# Reading an Interface: A Minibinder on a Carbohydrate Sulfotransferase

The target is a carbohydrate sulfotransferase from a bdelloid rotifer, possibly just one domain of it. The binder is a 70-residue minibinder. Every structure and outcome here is computed, not measured: the effects are likely, but no experiment has checked them.

Target sequence: MFVRHPFERLASAYKERIATLEKDRIQPEPYYDDIRKFICQRYTHPNWVRSLLKKVHPCENFIPPFKHFVEFILTNTETSFGIARMDGHWQPYTVVCQVCKFKYNFIGKYETFNHDFNSLLKRLNVSDWNNEKRRGASGHNTWDYQQLFSSLPDNLICRLKRLYNDDFQLFNYRIEDYVNRTTLTC

Starting design: MKEYKIVSDLDVSADEIKPGWVLYRLHKSIFDDEEFAEKFVNIVKDALRRKFGLEFEKIKDGDFFIIRRV

The predicted pose of the binder on its target:
């Protein structure tokens, strides 16, 4: 299997699924467009009422800040039932892949994709494959993703750390790779 | 109805792999770009075909790409 840093995966999900307006999509994604509007209605415009002077909802083309998305996804994460019902793009990857049910004898990392993919192909007796280029695997600025987390208060960082604890431990990822806080008290 | 056996153990022989078995799963959330993820899965499918001499199909199953023996 291939895995990715939990906070990078979360930031990617925000950018691709929430921070992209429906009008800017190649293919319709009405489910995620509805989630985007719900986050806006809950956290930014909870008291908006349509009138003759204000017919267009302010959430129609509004991109919620990352903080409101994080607050949204942390809803009902106190139980395994709530975690099991999370969208697969931000659900803990240990739950998505059912790592307790299935044996995985190969684990590659997105961060070292070319090396780990060559190792997989060697196990498959493909010794002559040259990985010409890693394309689209890092079509984002890593600094941009780190900046998203810098906007979060410590209590939200701590809740995210608890949510993805198994992902950090099982795949040997560190929160310090994305969050540089000298006094984080969880 | 159908139980999928996910076989992540690549030390199996071709005779042990039954039709309908899933040999590889990739969730789309690992990559930023679905097109790149699909290219990756296609390469793995071809590698599995070469290793085992079996026919495989790539299937979209919700947010997963899976590789299944035909």
């Amino acid at each position: 299997m291939f895995v990715r840093h939990p906070f990078e995966r979360l930031a990617s999900a925000y950018k691709e699924r929430i921070a992209t307006l429906e009008k800017d999509r190649i293919q319709p994604e009405p489910y995620y467009d509805d989630i985007r509007k719900f986050i806006c209605q809950r956290y930014t415009h909870p008291n908006w009422v349509r009138s003759l002077l204000k017919k267009v909802h302010p959430c129609e083309n509004f991109i919620p800040p990352f903080k409101h998305f994080v607050e949204f996804i942390l809803t009902n994460t106190e139980t395994s039932f709530g975690i099991a019902r999370m969208d697969g793009h931000w659900q803990p990857y240990t739950v998505v892949c059912q790592v307790c049910k299935f044996k995985y004898n190969f684990i590659g990392k997105y961060e070292t994709f070319n090396h780990d993919f060559n190792s997989l192909l060697k196990r498959l007796n493909v010794s002559d494959w040259n990985n010409e280029k890693r394309r689209g695997a890092s079509g984002h600025n890593t600094w941009d993703y780190q900046q998203l987390f810098s906007s979060l208060p410590d209590n939200l960082i701590c809740r995210l750390k608890r949510l993805y604890n198994d992902d950090f431990q099982l795949f040997n990822y560190r929160i310090e790779d994305y969050v540089n806080r000298t006094t984080l008290t969880c | 109805m159908k139980e999928y056996k996910i076989v992540s153990d690549l030390d199996v022989s071709a005779d042990e792999i039954k039709p309908g078995w899933v040999l590889y799963r990739l969730h789309k959330s690992i990559f930023d770009d679905e097109e790149f993820a699909e290219k990756f899965v296609n390469i793995v499918k071809d590698a599995l075909r070469r290793k085992f001499g079996l026919e495989f199909e790539k299937i979209k199953d919700g947010d997963f790409f899976i590789i299944r023996r035909v």

In its modelled pose, the starting design leans on the target in three places. Its first helix lays F36, F40, I43, V44, A47 and L48 along a greasy surface that includes target F113, F117, L121 and L124, and K51 finishes that face beside target R123. The loop from S29 to D32 reaches the start of the target chain, where D32 forms a salt bridge with target R4. The early loop, I6 to L10, sits near target F102 to N105. Between these regions, H27 and F64 rest near target V96.

Each mutation below is tried on the current lead, which at first is the starting design.

## K51V

Does K51V, near the end of the first helix, raise, lower or preserve binding to the target? It is predicted to lower it, so K51 stays. The lysine side chain hydrogen-bonds to the backbone of target R123 and packs against target L124. With valine, the model no longer settles on a dependable pose. A likely reason is that valine is shorter and has no polar group to replace that hydrogen bond.

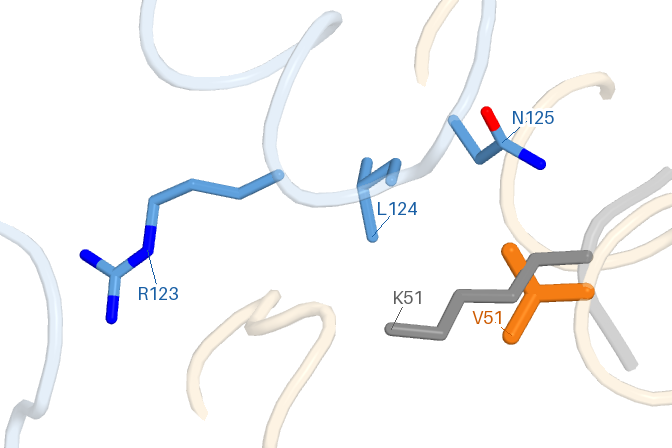
Close-up of K51V with target residues R123, L124 and N125 in blue, the old side chain in gray and the new one in orange. Only one of the repeated predictions is pictured each time, with dashes for its possible hydrogen bonds; only those that persist from model to model count as bonds in the text.

## F36R

Should we expect F36R, at the start of the same helix, to leave binding intact or change it? The prediction is a change, and a large one for the worse; the current lead is untouched. F36 packs on target F113, R135 and A137. The arginine variant has no reliable modelled pose. Putting a positive charge where the target already shows R134 and R135 probably invites repulsion, and the aromatic ring is lost as well.

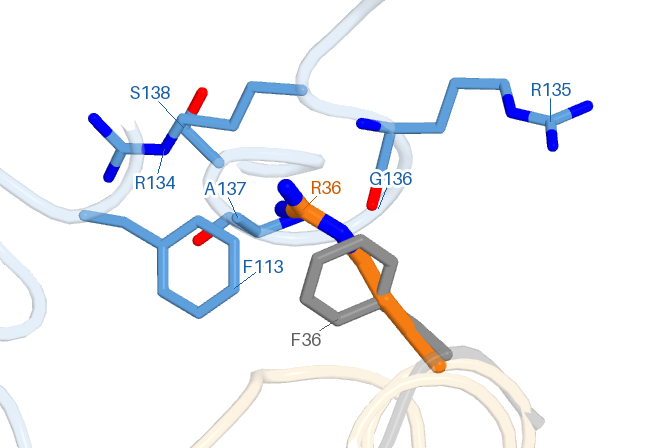
F36R laid onto the earlier design's pose, with target residues F113, R134, R135, G136, A137 and S138.

## F31Y

True or false: F31Y, in the loop before the helix, would boost the binder's affinity for the target? True, according to the model: affinity goes up, and Y31 joins the current lead. The contacts at the position itself don't make this obvious. F31 packs on target Y110 and F113, while Y31 only lightly meets target R4 and Y110. Elsewhere, binder D11 gains a salt bridge with target R123, and I30 loses a backbone hydrogen bond to target R4. The new salt bridge may contribute, but the contacts leave the cause open.

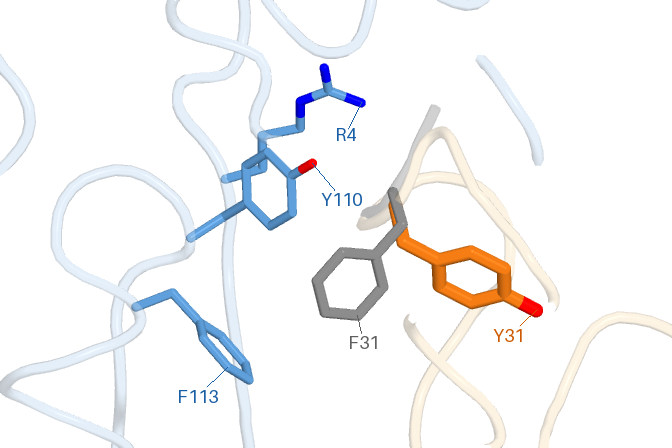
Close-up of F31Y with target residues R4, Y110 and F113.

## F64Y

Compared with the current lead, does the F64Y version improve binding? No, binding is predicted to decline sharply, and F64 is retained. This residue sits on the binder's third strand and makes only slight contact with target V96. Tyrosine adds just a hydroxyl group, yet the model loses its dependable pose. So small a contact cannot account for so large a drop, and the cause remains unexplained.

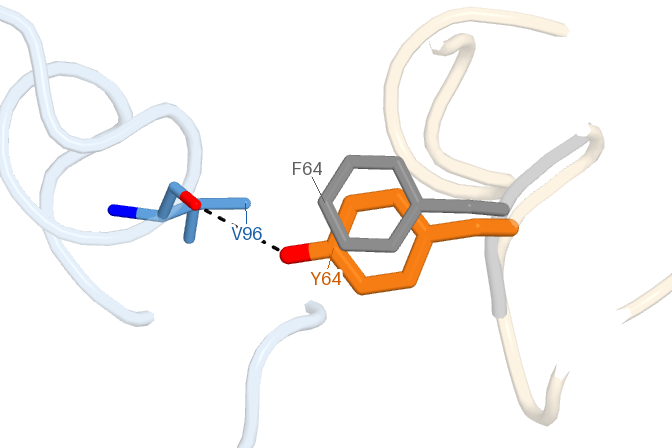
Close-up of F64Y with target residue V96.

## L26E

Is binding tighter or looser after L26E, on the binder's first strand? Tighter, the model predicts, and E26 is carried forward. L26 just grazes target F2. E26 packs on target M1 and F2, and its side chain hydrogen-bonds to the backbone of F2 and to Y93. The gain plausibly comes from a polar side chain finding polar partners that leucine could not use. Some contacts elsewhere are lost, including S29 packing on target R9.

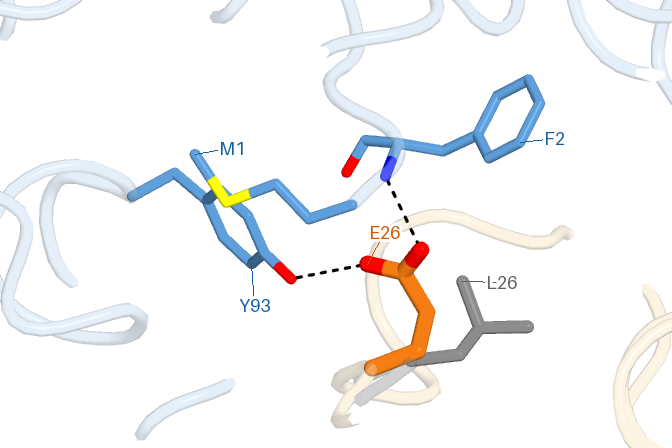
Close-up of L26E with target residues M1, F2 and Y93.

## V7I, H27F and A37V

Would V7I, H27F and A37V, made together, be a gain or a loss for binding? A gain, by the model's estimate, and all three mutations enter the current lead. Only position 27, on the first strand, has steady target contacts in the new design: H27 packs on target G88, H89, Y93 and V96, while F27 keeps G88, Y93 and V96. Neither I7 nor V37 touches the target steadily. Nearby, unchanged R25 picks up hydrogen bonds to the backbone of target C97 and to Q98 and Y104. Those new bonds may help, but the three mutations arrive together, so none can be given the credit.

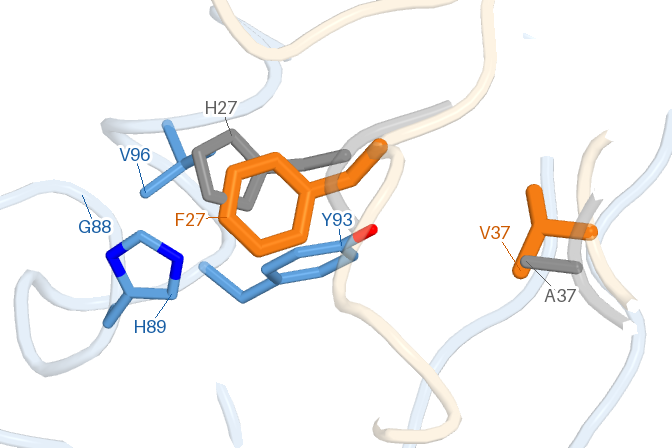
Close-up of H27F and A37V with target residues G88, H89, Y93 and V96.

## I30T and F40M

Do I30T, in the loop, and F40M, in the first helix, together raise, lower or preserve binding? They are predicted to raise it, and both are kept. I30 packs on target V3 and Y93. T30 packs on F2, V3 and Y110, and its side chain hydrogen-bonds to Y93 and to the backbone of F2; the backbone bond to R4 remains. M40 still packs on target F113 and F117 but gives up F2. Threonine's hydroxyl offers a plausible reason for the gain, though the pair was not separated.

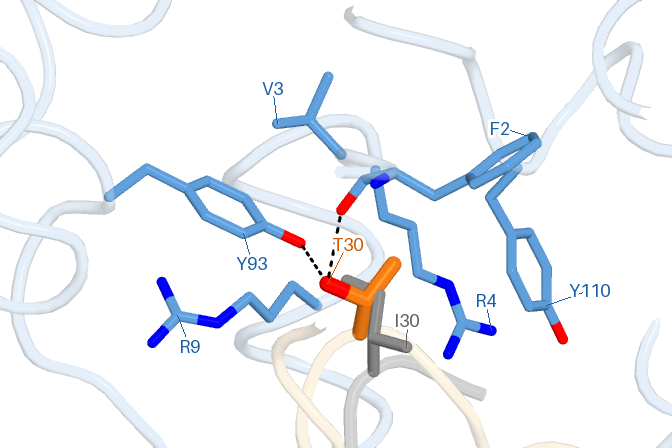
Close-up of I30T with target residues F2, V3, R4, R9, Y93 and Y110.

## F27E, R50F and F64L

Should we expect F27E, R50F and F64L, as a set, to leave binding intact or change it? Change it, for the worse, in the model's view, so none is adopted. In the current lead, F27 packs on target R9, Y93, V96 and C97; E27 loses R9. F64 packs on target C97, and L64 makes only faint contact with V96 and C97. Position 50 has no steady contact either way. Losing aromatic surface at 27 and 64 may matter, but the set cannot show which mutation does the harm.

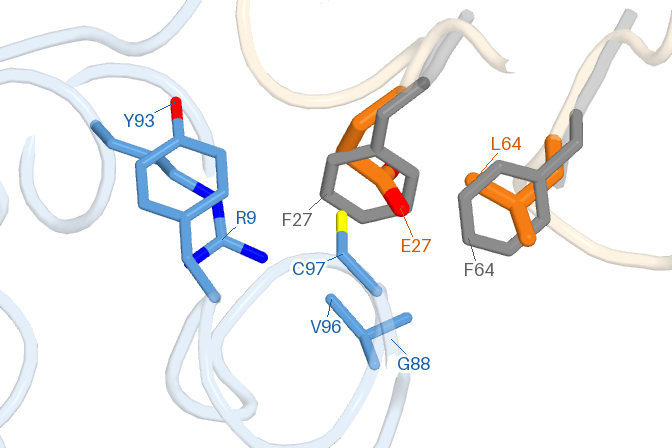
Close-up of F27E and F64L with target residues R9, G88, Y93, V96 and C97.

## D63Q

True or false: D63Q, in the loop just before the third strand, would boost affinity? False; affinity is predicted to fall steeply, and D63 stays. Its contact with target G88 and H89 is faint, yet with glutamine the model finds no trustworthy pose. The mutation removes a negative charge, but the contacts are too thin to explain a loss this large.

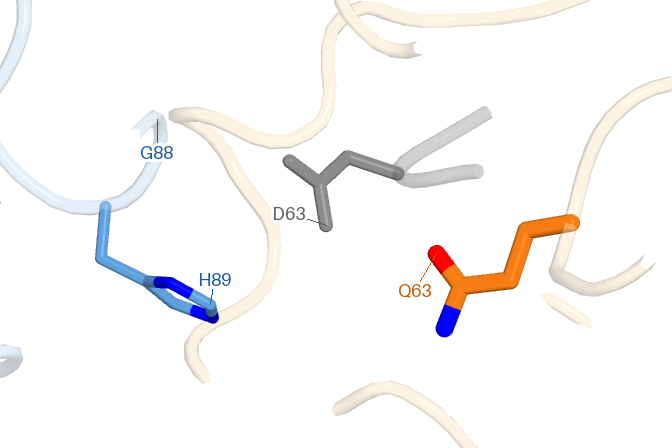
D63Q laid onto the earlier design's pose, with target residues G88 and H89.

## F27H

Does the F27H version improve binding over the current lead? No, it is predicted to be about on a par, so F27 remains. H27 packs on target G88 and V96, giving up R9, Y93 and C97, while S29 gains a hydrogen bond to target R9 and D32 one to H140. These gains may offset the lost packing. Here, at least, phenylalanine holds no clear advantage over histidine.

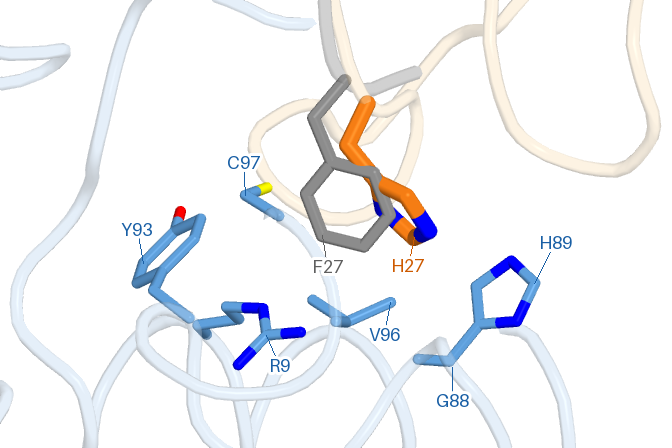
Close-up of F27H with target residues R9, G88, H89, Y93, V96 and C97.

## R25K

Tighter or looser after R25K, on the first strand? Looser, according to the prediction, and R25 is kept. The arginine side chain hydrogen-bonds to target Y104 and to the backbone of C97, and it packs on F102 and Y104. K25 keeps only slight contact with M1 and Y104. Both residues are positively charged, so charge alone is evidently not enough; arginine's larger, multi-nitrogen end group probably suits this spot better.

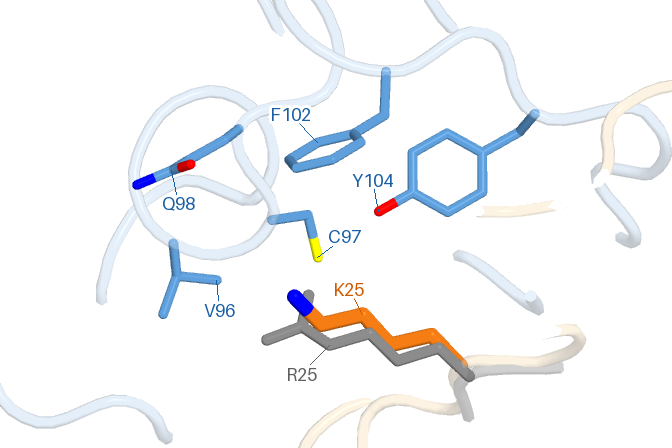
Close-up of R25K with target residues V96, C97, Q98, F102 and Y104.

## V44M

Would V44M, in the middle of the first helix, be a gain or a loss? A loss, and a large one in the model, so V44 stays. This is surprising at first, because V44 packs on target F117 alone, whereas M44 packs on F117, L120 and L124. But Y24 loses its packing on target L120, and R25 loses Y104. The longer side chain may be crowding its neighbours, so more contact at one position need not mean better binding overall.

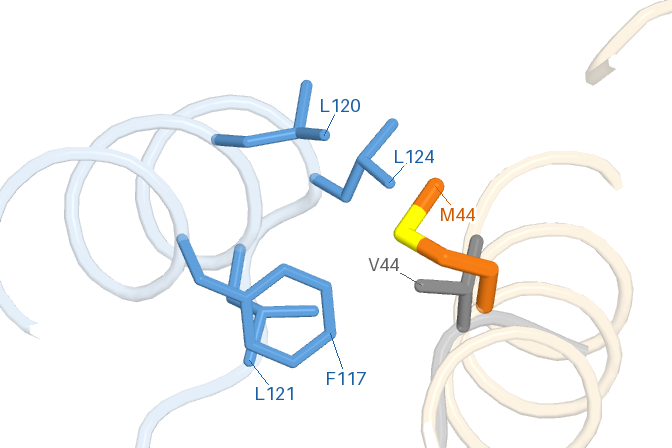
Close-up of V44M with target residues F117, L120, L121 and L124.

## S29L

Does S29L, in the loop after the first strand, raise, lower or preserve binding? It is predicted to roughly preserve it, and S29 is kept. S29 packs on target H89; L29 packs on H89 and G88. The extra greasy surface seems to buy little here, perhaps because it adds only one neighbour.

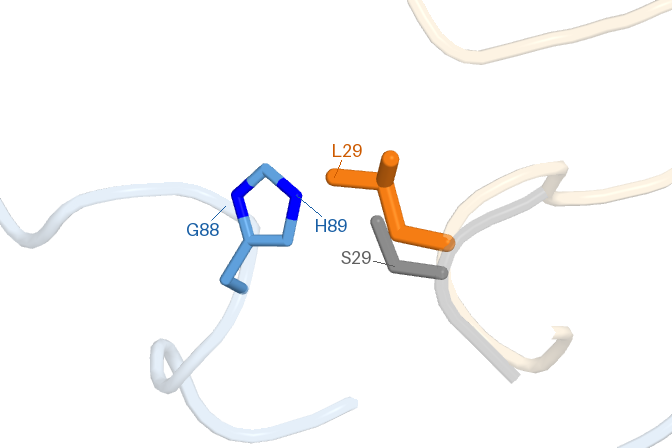
Close-up of S29L with target residues G88 and H89.

## Y31L

Should we expect Y31L to leave binding intact or change it? Change it, for the worse, the model suggests, so Y31 holds its place. In the current lead, Y31 packs on target F2, Y110 and F113. L31 keeps Y110 and F113 but loses F2, and T30 no longer packs on Y110. Leucine has neither an aromatic ring nor a hydroxyl, which may be why it serves this aromatic pocket less well.

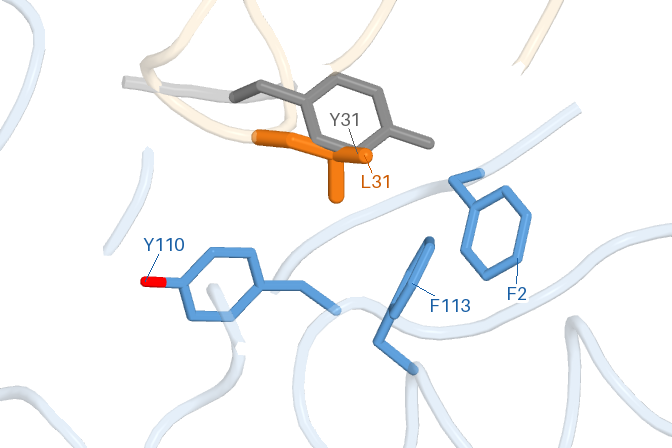
Close-up of Y31L with target residues F2, Y110 and F113.

## S29P

True or false: S29P would boost affinity? False; affinity is expected to go down, and S29 remains. P29 still packs on target H89, so the local contact survives. The change shows next door, where T30 loses its packing on target F2 and its hydrogen bond to that residue's backbone. Proline's stiff backbone may be disturbing the loop.

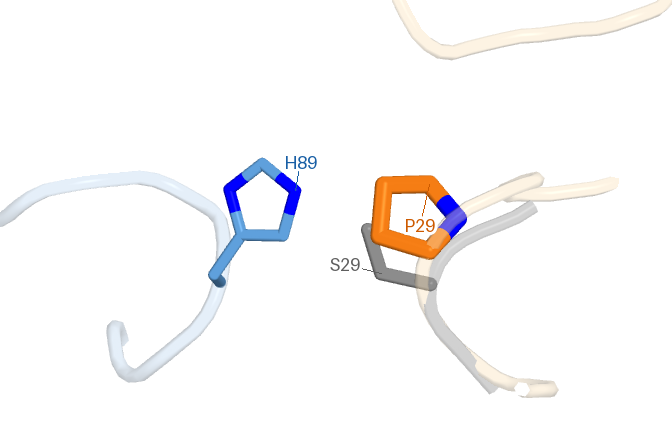
Close-up of S29P with target residue H89.

## The best design

The overall best is the lead formed by I30T and F40M, which also carries F31Y, L26E, V7I, H27F and A37V. It is predicted to bind far better than the starting design, with a confident modelled interface.

Final design: MKEYKIISDLDVSADEIKPGWVLYREFKSTYDDEEFVEKMVNIVKDALRRKFGLEFEKIKDGDFFIIRRV

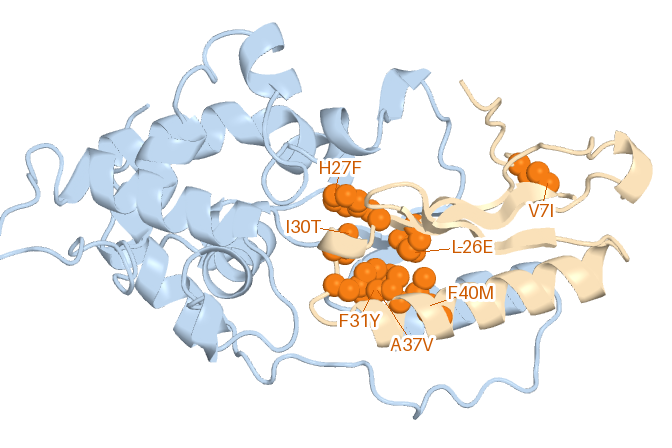
The whole final complex, with the target in pale blue, the binder in pale orange, and the side chains that differ from the start as orange spheres.

## What this target wants from a binder

The predictions favor a greasy helix face against target F113, F117, L121 and L124, but one of the right size. V44 does better than the longer methionine, and F36 far better than an arginine facing target R134 and R135. M40 is acceptable, though it was tested only alongside I30T. At the helix end, K51 appears to earn its place by bonding to the backbone of target R123.

Around the start of the target chain, they favor side chains that can hydrogen-bond. E26 outperforms leucine, and T30 looks promising with the same pairing caveat. Y31 is preferred to both phenylalanine and leucine. At 25, arginine is preferred to lysine beside target C97 and Y104.

Some positions are more forgiving. At 27, phenylalanine and histidine come out about even, while glutamate appears only in a losing set. At 29, serine and leucine are level, but proline is best avoided. F64 and D63 deserve caution: they touch the target lightly, yet F64Y and D63Q are both predicted to be very costly, for reasons the contacts don't reveal.